Biochemist: This site on a bacterial HxlR family transcriptional regulator mixes arginines with exposed valines and prolines. How does a binder accommodate both charge and grease? The partner is a 90-residue helical minibinder.

Target: MKKKNYCDLLGCPVEVTLDLINGRWKGVVLFHLLESGCLRFNEIHRLLPGISQRLLTKQLRELEEAGLVLRTVYAEVPPRVEYRPTEEGESLQAVFDLLLQWGEGRLRRQHLVRSTGHSPDQPRHAKDVRAQGS

Starting binder: SAYRESLKKELREDIPYYSSADLFEYMYRNLDKLSEEEIEEKLRSAAEEIADQYFEDDGINPNDYEFYNELVEIYVKYLRKQFKLYIKQR

Structure prediction before any mutation:
């Protein structure tokens, strides 16, 4: 008799969420939209230095296709394009709040660990530089 | 090739959503100081920036000047039309 469990039949729900926001940019784009409410294309681009315009357009299209972002095009010359979270996108706010909280805590623990003499593998702030065993 | 045609299709679909408002405002405020050749050069430079992104992202041979110019011309043609409309509406 084969044993069945919930994950084998339905898949892991965390995987569903990660598939929606994975990658270098999709989660960060959605985060900025949640924080600002509504942004124009060039405003998003300026918040994310290092992303090309082509790649940003692709990320926004994927978020739109996933139902997390709404694109609004105003008939101006040149067209004005605005992006905002959908209702489902807004429902992810609590998930991003927890991700942010955990990330901030990790950064503090890394600073504390490096300040107490564990092996540093990143540049340190000049004020915080304290060599252990040098 | 089918690959090149797919990239041109992507570009045509996406170019209305790239921001050009700042460039148009600058050129419009300086219309009395810019020649038609200088305006064309600024539009072409903006189009080249996008074509460069396509080439870099997809690893296209940078010496494929014919295809590069095809991408540039697609966007430049759009920008010329849009800037003429921009001027008319002001």
């Amino acid at each position: 008799m084969k044993k069945k469990n919930y994950c084998d039949l339905l898949g892991c729900p965390v995987e569903v969420t990660l598939d929606l926001i994975n990658g270098r940019w999709k989660g960060v784009v959605l985060f900025h939209l949640l924080e600002s409410g509504c942004l124009r294309f060039n405003e998003i681009h300026r918040l994310l230095p290092g992303i090309s315009q082509r790649l940003l357009t692709k990320q926004l299209r994927e978020l739109e296709e996933a139902g997390l972002v709404l694109r609004t095009v105003y008939a101006e010359v040149p067209p004005r394009v605005e992006y905002r979270p959908t209702e489902e996108g807004e429902s992810l706010q609590a998930v991003f709040d927890l991700l942010l909280q955990w990330g901030e805590g990790r950064l503090r623990r890394q600073h504390l660990v490096r300040s107490t003499g564990h092996s540093p593998d990143q540049p340190r702030h000049a004020k915080d530089v304290r060599a252990q065993g040098s | 090739s089918a690959y090149r045609e797919s990239l041109k299709k992507e570009l045509r679909e996406d170019i209305p959503y790239y921001s050009s408002a700042d460039l148009f405002e600058y050129m419009y405020r300086n219309l009395d100081k810019l020649s038609e050749e200088e305006i064309e050069e600024k539009l072409r430079s903006a189009a080249e920036e996008i074509a460069d992104q396509y080439f870099e992202d997809d690893g296209i041979n940078p010496n494929d000047y014919e295809f590069y110019n095809e991408l540039v011309e697609i966007y430049v043609k759009y920008l010329r039309k849009q800037f003429k409309l921009y001027i008319k509406q002001r």

Structural biologist: At the start, binder Glu10, Asp57 and Asp58 form salt bridges with target Arg54, and Asp14 with Arg61. Binder Tyr17 lies against a strand surface, while Phe24 and helix 4 meet the target's Val77–Pro78 loop. Every structure and binding effect here is computed rather than measured.

Biochemist: Will F24Q+D58E+L85K let the binder engage the target more strongly?

Structural biologist: No, far less strongly in the prediction, with no reliable placement. Binder Phe24 in helix 2 and Leu85 in helix 4 originally cover target Pro78 and Val77, which polar replacements may suit poorly. Position 58 in helix 3 stays acidic but lengthens. The three effects can't be separated.

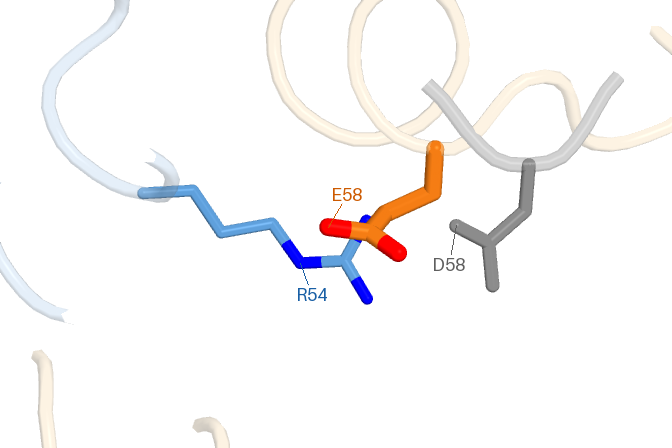
D58E near target Arg54, overlaid on the earlier pose, with the old side chain gray, the new one orange and target residues blue. Dashes in these pictures mark polar contacts in a single prediction; the discussion ignores those that don't recur across predictions.

Biochemist: Does E10L+Y17D+Q82L weaken or strengthen the grip?

Structural biologist: It greatly weakens the predicted grip, leaving the pose uncertain. In binder helix 1, Leu10 cannot pair with target Arg54, and Asp17 replaces a ring resting on Arg71, Val73 and Val81. Gln82 in helix 4 only grazes the target loop. Any of these swaps could contribute.

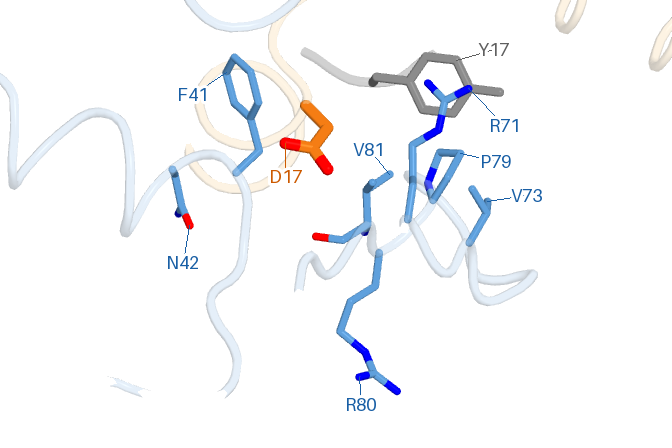
Y17D overlaid on the earlier pose, with target residues including Arg71, Val73 and Val81.

Biochemist: Does Y17D+F24Y+D58E improve binding, or is it a liability?

Structural biologist: It's a large predicted liability, and no dependable complex emerges. The binder again loses the Tyr17 ring, adds a hydroxyl to the ring facing target Pro78, and lengthens an acid paired with Arg54. Y17D and D58E both recur in poor variants, but neither is isolated.

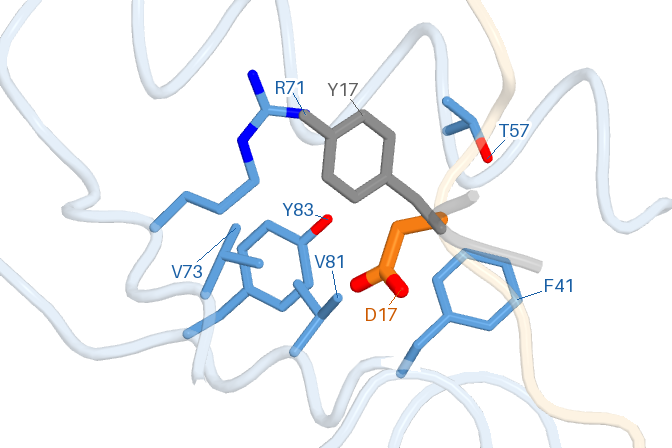
Y17D overlaid on the earlier pose, with target residues including Phe41, Arg71 and Tyr83.

Biochemist: Will F24W make the binder hold more tightly?

Structural biologist: No, less tightly, as modelled. Tryptophan still sits against target Pro78. Elsewhere, binder Pro16 gains a backbone hydrogen bond to target Arg71, and binder Gln53 settles against the target's own Gln53, but binder Tyr17 loses Val81. The larger ring may shift the binder unfavorably.

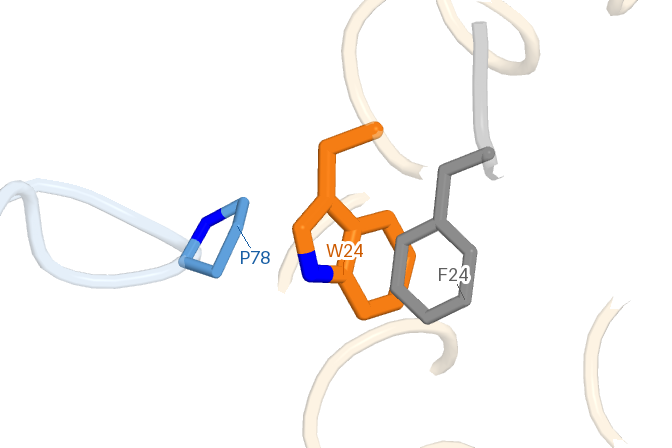
F24W beside target Pro78.

Biochemist: Does E10R loosen or tighten the grip?

Structural biologist: The prediction loosens it drastically, with no trustworthy pose. This single swap replaces the binder's acidic partner for target Arg54 with another positive charge. Losing the salt bridge and adding repulsion is the likely explanation.

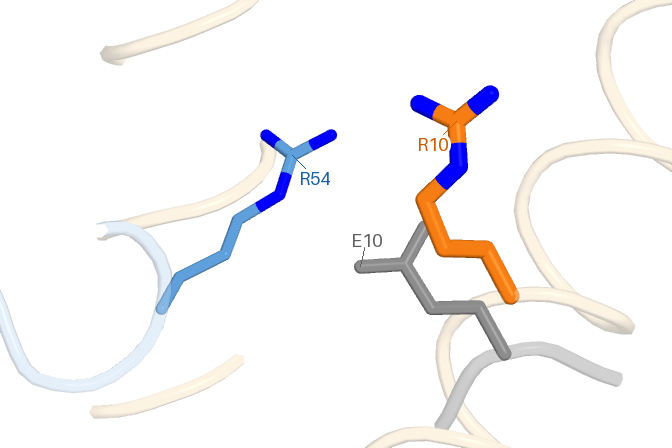
E10R beside target Arg54.

Biochemist: Is Y18E an improvement or a liability?

Structural biologist: A severe liability in the model, which no longer settles on a pose. Binder Tyr18, in helix 1, lies against target Gln53 and Arg54. A broad ring can cover the flat and aliphatic parts of those side chains, and an acid apparently can't substitute, even beside an arginine.

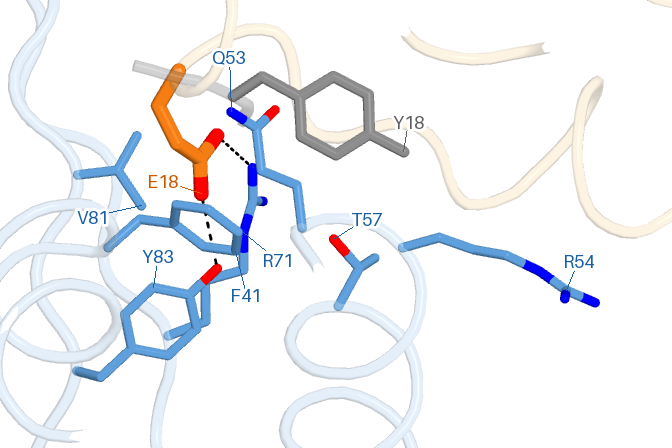
Y18E among target residues including Gln53, Arg54 and Thr57.

Biochemist: Will Y17W engage the target more strongly?

Structural biologist: No, binding is predicted to be weaker. Binder Trp17 keeps contact with target Arg71 and reaches Thr57, but gives up Val73 and Val81. Extra aromatic bulk seems to fit this strand surface less well.

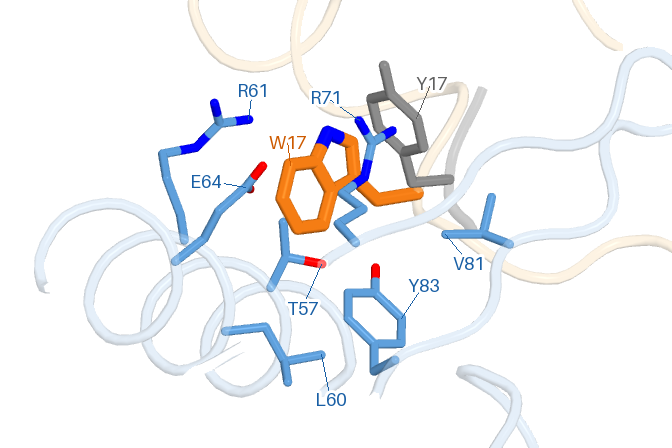
Y17W with target residues including Thr57, Arg71 and Val81.

Biochemist: What does E10D+I50S+Y78F do to the grip?

Structural biologist: It weakens it sharply in the prediction, and the docking becomes unreliable. The binder's acid facing target Arg54 shortens, Ile50 in helix 3 loses the bulk it sets against target Gln53, and Tyr78 in helix 4 loses its hydroxyl. I can't single out a cause.

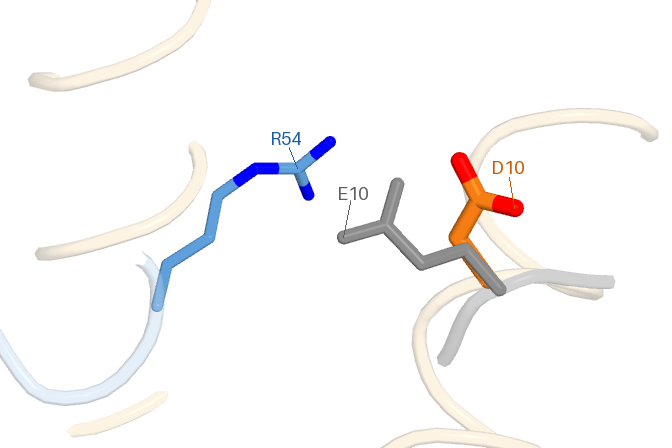
E10D beside target Arg54.

Biochemist: Does E10N+D14M+F24M help binding or hurt it?

Structural biologist: It hurts predicted binding badly, with no credible pose. Binder helix 1 loses the charges paired with target Arg54 and Arg61, while a flexible chain replaces the ring on Pro78. The combined loss may be too much, though each swap's share is unknown.

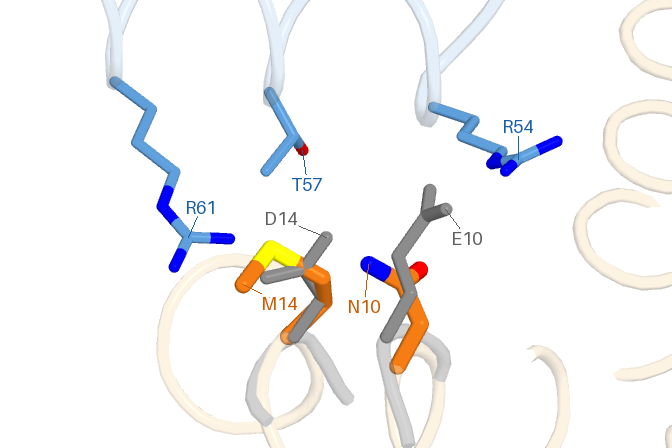
D14M and E10N with target Arg54, Thr57 and Arg61.

Biochemist: Will A21L+D58R+L85G give stronger engagement?

Structural biologist: No, the computed engagement is much weaker and the placement unresolved. Binder Arg58 puts positive charge where an acid meets target Arg54. Gly85 removes the side chain covering Val77 and may destabilize helix 4, while Leu21 adds bulk in helix 2 near Pro78. All are plausible contributors.

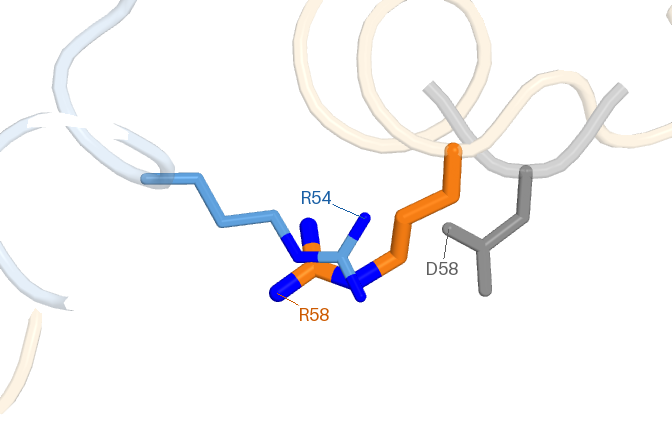
D58R near target Arg54, overlaid on the earlier pose.

Biochemist: Does Y78Q weaken or strengthen the hold?

Structural biologist: It greatly weakens the modelled hold, leaving no convincing pose. Binder Tyr78 only brushes target Pro79, so its contacts don't explain this. The ring might support the binder's own fold.

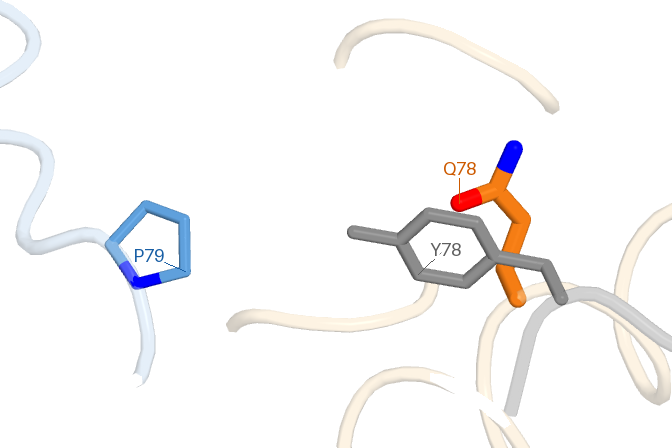
Y78Q near target Pro79.

Biochemist: Does Y17E improve binding, or is it a liability?

Structural biologist: It improves predicted binding and becomes the current lead. The binder's tyrosine rests on target Arg71, Val73 and Val81. Glutamate drops Val73 but forms salt bridges with both Arg61 and Arg71, hydrogen-bonds to Tyr83, and lies against Phe41, Thr57 and Val81. It seems to offer both the charge and the reach for this pocket.

In helix 3, binder Gln53 also gains a hydrogen bond to target Gln53, while Asp57 gains one to Ser52 and nestles against Arg54.

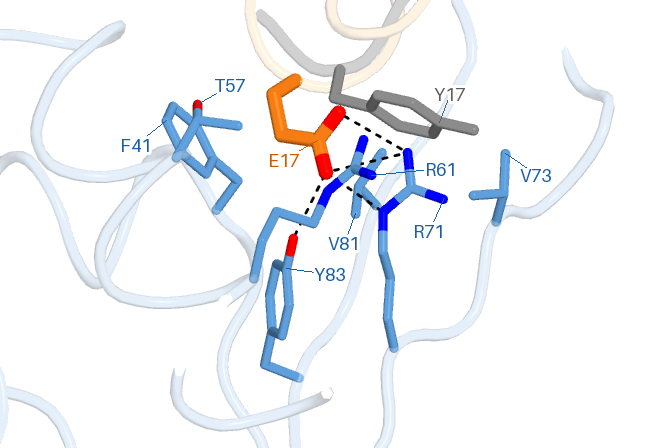
Y17E with target residues including Phe41, Arg61, Arg71 and Tyr83.

Biochemist: Building on Y17E, will E13D let the binder engage more strongly?

Structural biologist: No, about as strongly in the prediction, so it isn't kept. Binder Glu13, in helix 1, only skims target Arg61 and Arg71. With aspartate there is a backbone hydrogen bond to Arg61, but binder Asp57 loses its bond to Ser52 and Gln82 its contact with Val77. These changes may offset each other.

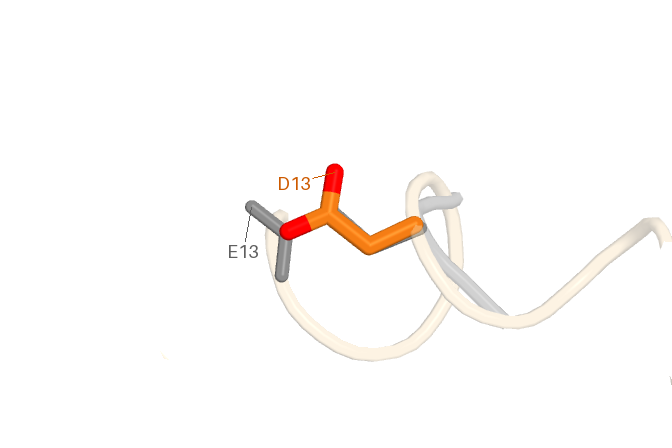
E13D, with no target residue close enough to draw.

Biochemist: Does Y28W weaken or strengthen the grip?

Structural biologist: Neither; the predicted grip is essentially unchanged, and the current lead stays. Neither ring at this position in binder helix 2 makes lasting contact with the target.

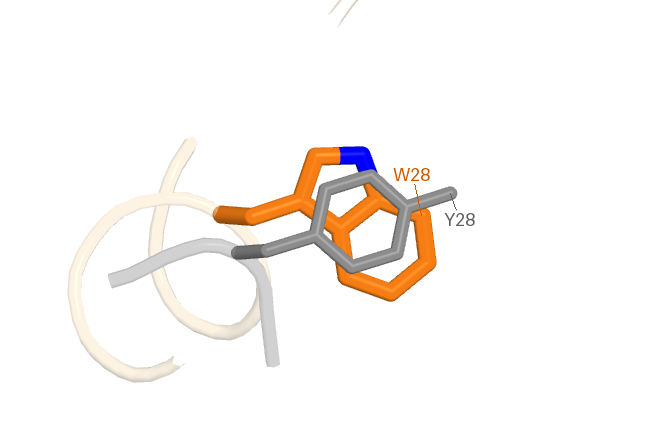
Y28W, with no target residue within drawing range.

Biochemist: Is E10G+E17D+Y86W an improvement or a liability?

Structural biologist: A major predicted liability, without a dependable pose. Binder Gly10 cannot bridge to target Arg54, Asp17 may be too short to span Arg61 and Arg71, and Trp86 enlarges a helix 4 ring lying on Val77 and Pro78. Aspartate at 17 appears only alongside other swaps, so its own cost is uncertain.

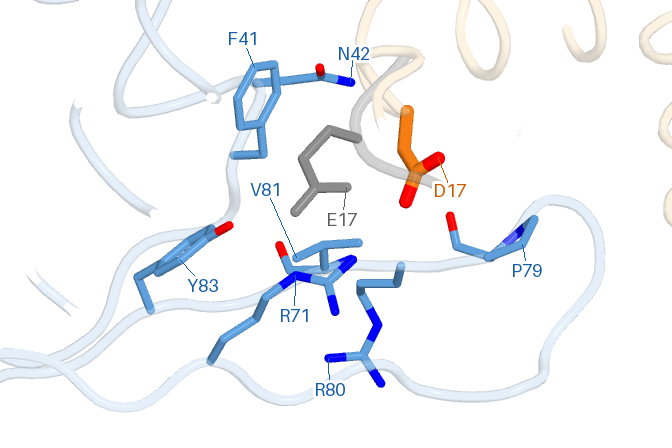
E17D overlaid on the earlier pose, with target residues including Phe41, Arg71 and Tyr83.

Biochemist: Will D14N+Y28W+D57E let the binder engage more strongly?

Structural biologist: Yes, more strongly in the prediction, and all three swaps enter the current lead. Binder Asn14 stays against target Thr57 and exchanges its salt bridge to Arg61 for a hydrogen bond. Glu57 keeps the Ser52 hydrogen bond and Arg54 salt bridge, though not aspartate's close packing on Arg54. Binder Ile50 regains contact with target Gln53, while Gln82 loses Val77.

Trp28 still makes no lasting contact and is neutral alone, which points toward the other two swaps. The contacts don't clearly explain the gain.

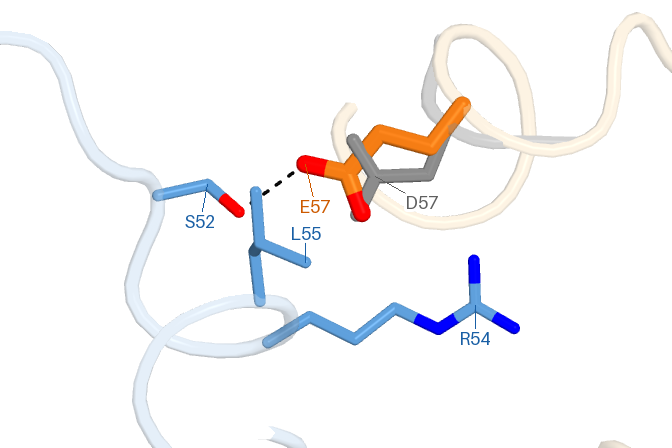
D57E with target Ser52, Arg54 and Leu55.

Biochemist: Does E40D loosen or tighten that grip?

Structural biologist: Neither, as modelled, and it isn't carried forward. Both acids at this position in binder helix 3 lack a steady partner on the target, so their length probably matters little.

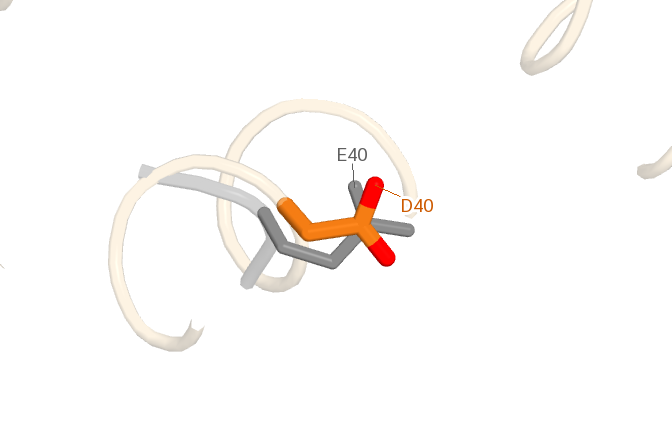
E40D, with no target residue near enough to show.

Biochemist: Does N61D improve binding, or is it a liability?

Structural biologist: Neither; it's predicted to be neutral and is left out. Binder position 61 sits in a loop and makes no persistent target contact as either residue. Added negative charge seems to offer little without a partner.

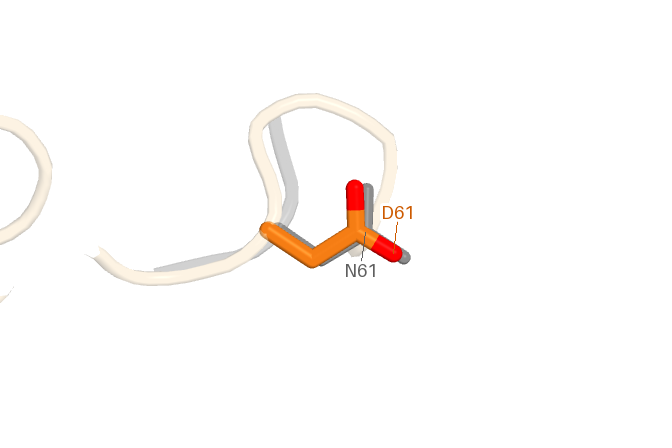
N61D, with no target residue close enough to appear.

Biochemist: Which design comes out best overall?

Structural biologist: The one carrying D14N+Y17E+Y28W+D57E. Its predicted binding is far better than the starting design's, and its interface is modelled with confidence. That interface also includes binder Asp22 paired with target Arg46, and Ala21 against Pro78.

Final binder: SAYRESLKKELRENIPEYSSADLFEYMWRNLDKLSEEEIEEKLRSAAEEIADQYFEEDGINPNDYEFYNELVEIYVKYLRKQFKLYIKQR

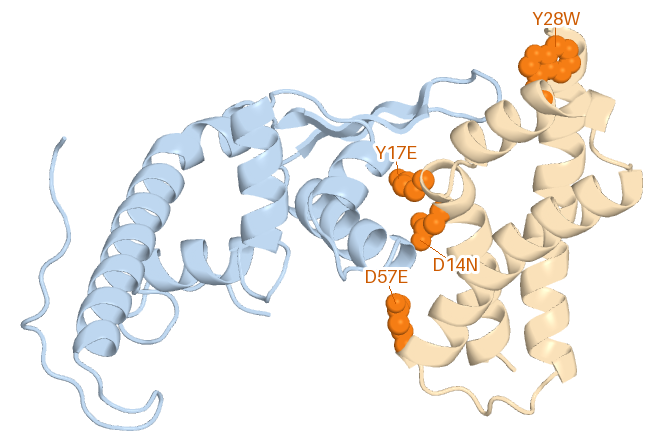
The whole final complex, with the target pale blue, the binder pale orange and side chains that differ from the start as orange spheres.

Biochemist: So what does this target want from a binder?

Structural biologist: The predictions favor acids placed to reach specific arginines. Binder Glu17 spans target Arg61 and Arg71 and does better than either aromatic residue there. Glu10, Glu57 and Asp58 surround Arg54, while a neutral asparagine at 14 suffices beside Arg61 when Glu17 is present.

They also favor keeping the binder's nonpolar contacts: Tyr18 against target Gln53 and Arg54, Ile50 against Gln53, and Phe24, Leu85 and Tyr86 on the Val77–Pro78 loop, though support for 50, 85 and 86 comes only from contacts and combined swaps. They argue against arginine at binder position 10, glutamate at 18, tryptophan at 17 or 24, and glutamine in place of Tyr78, however slight that ring's contact with the target looks.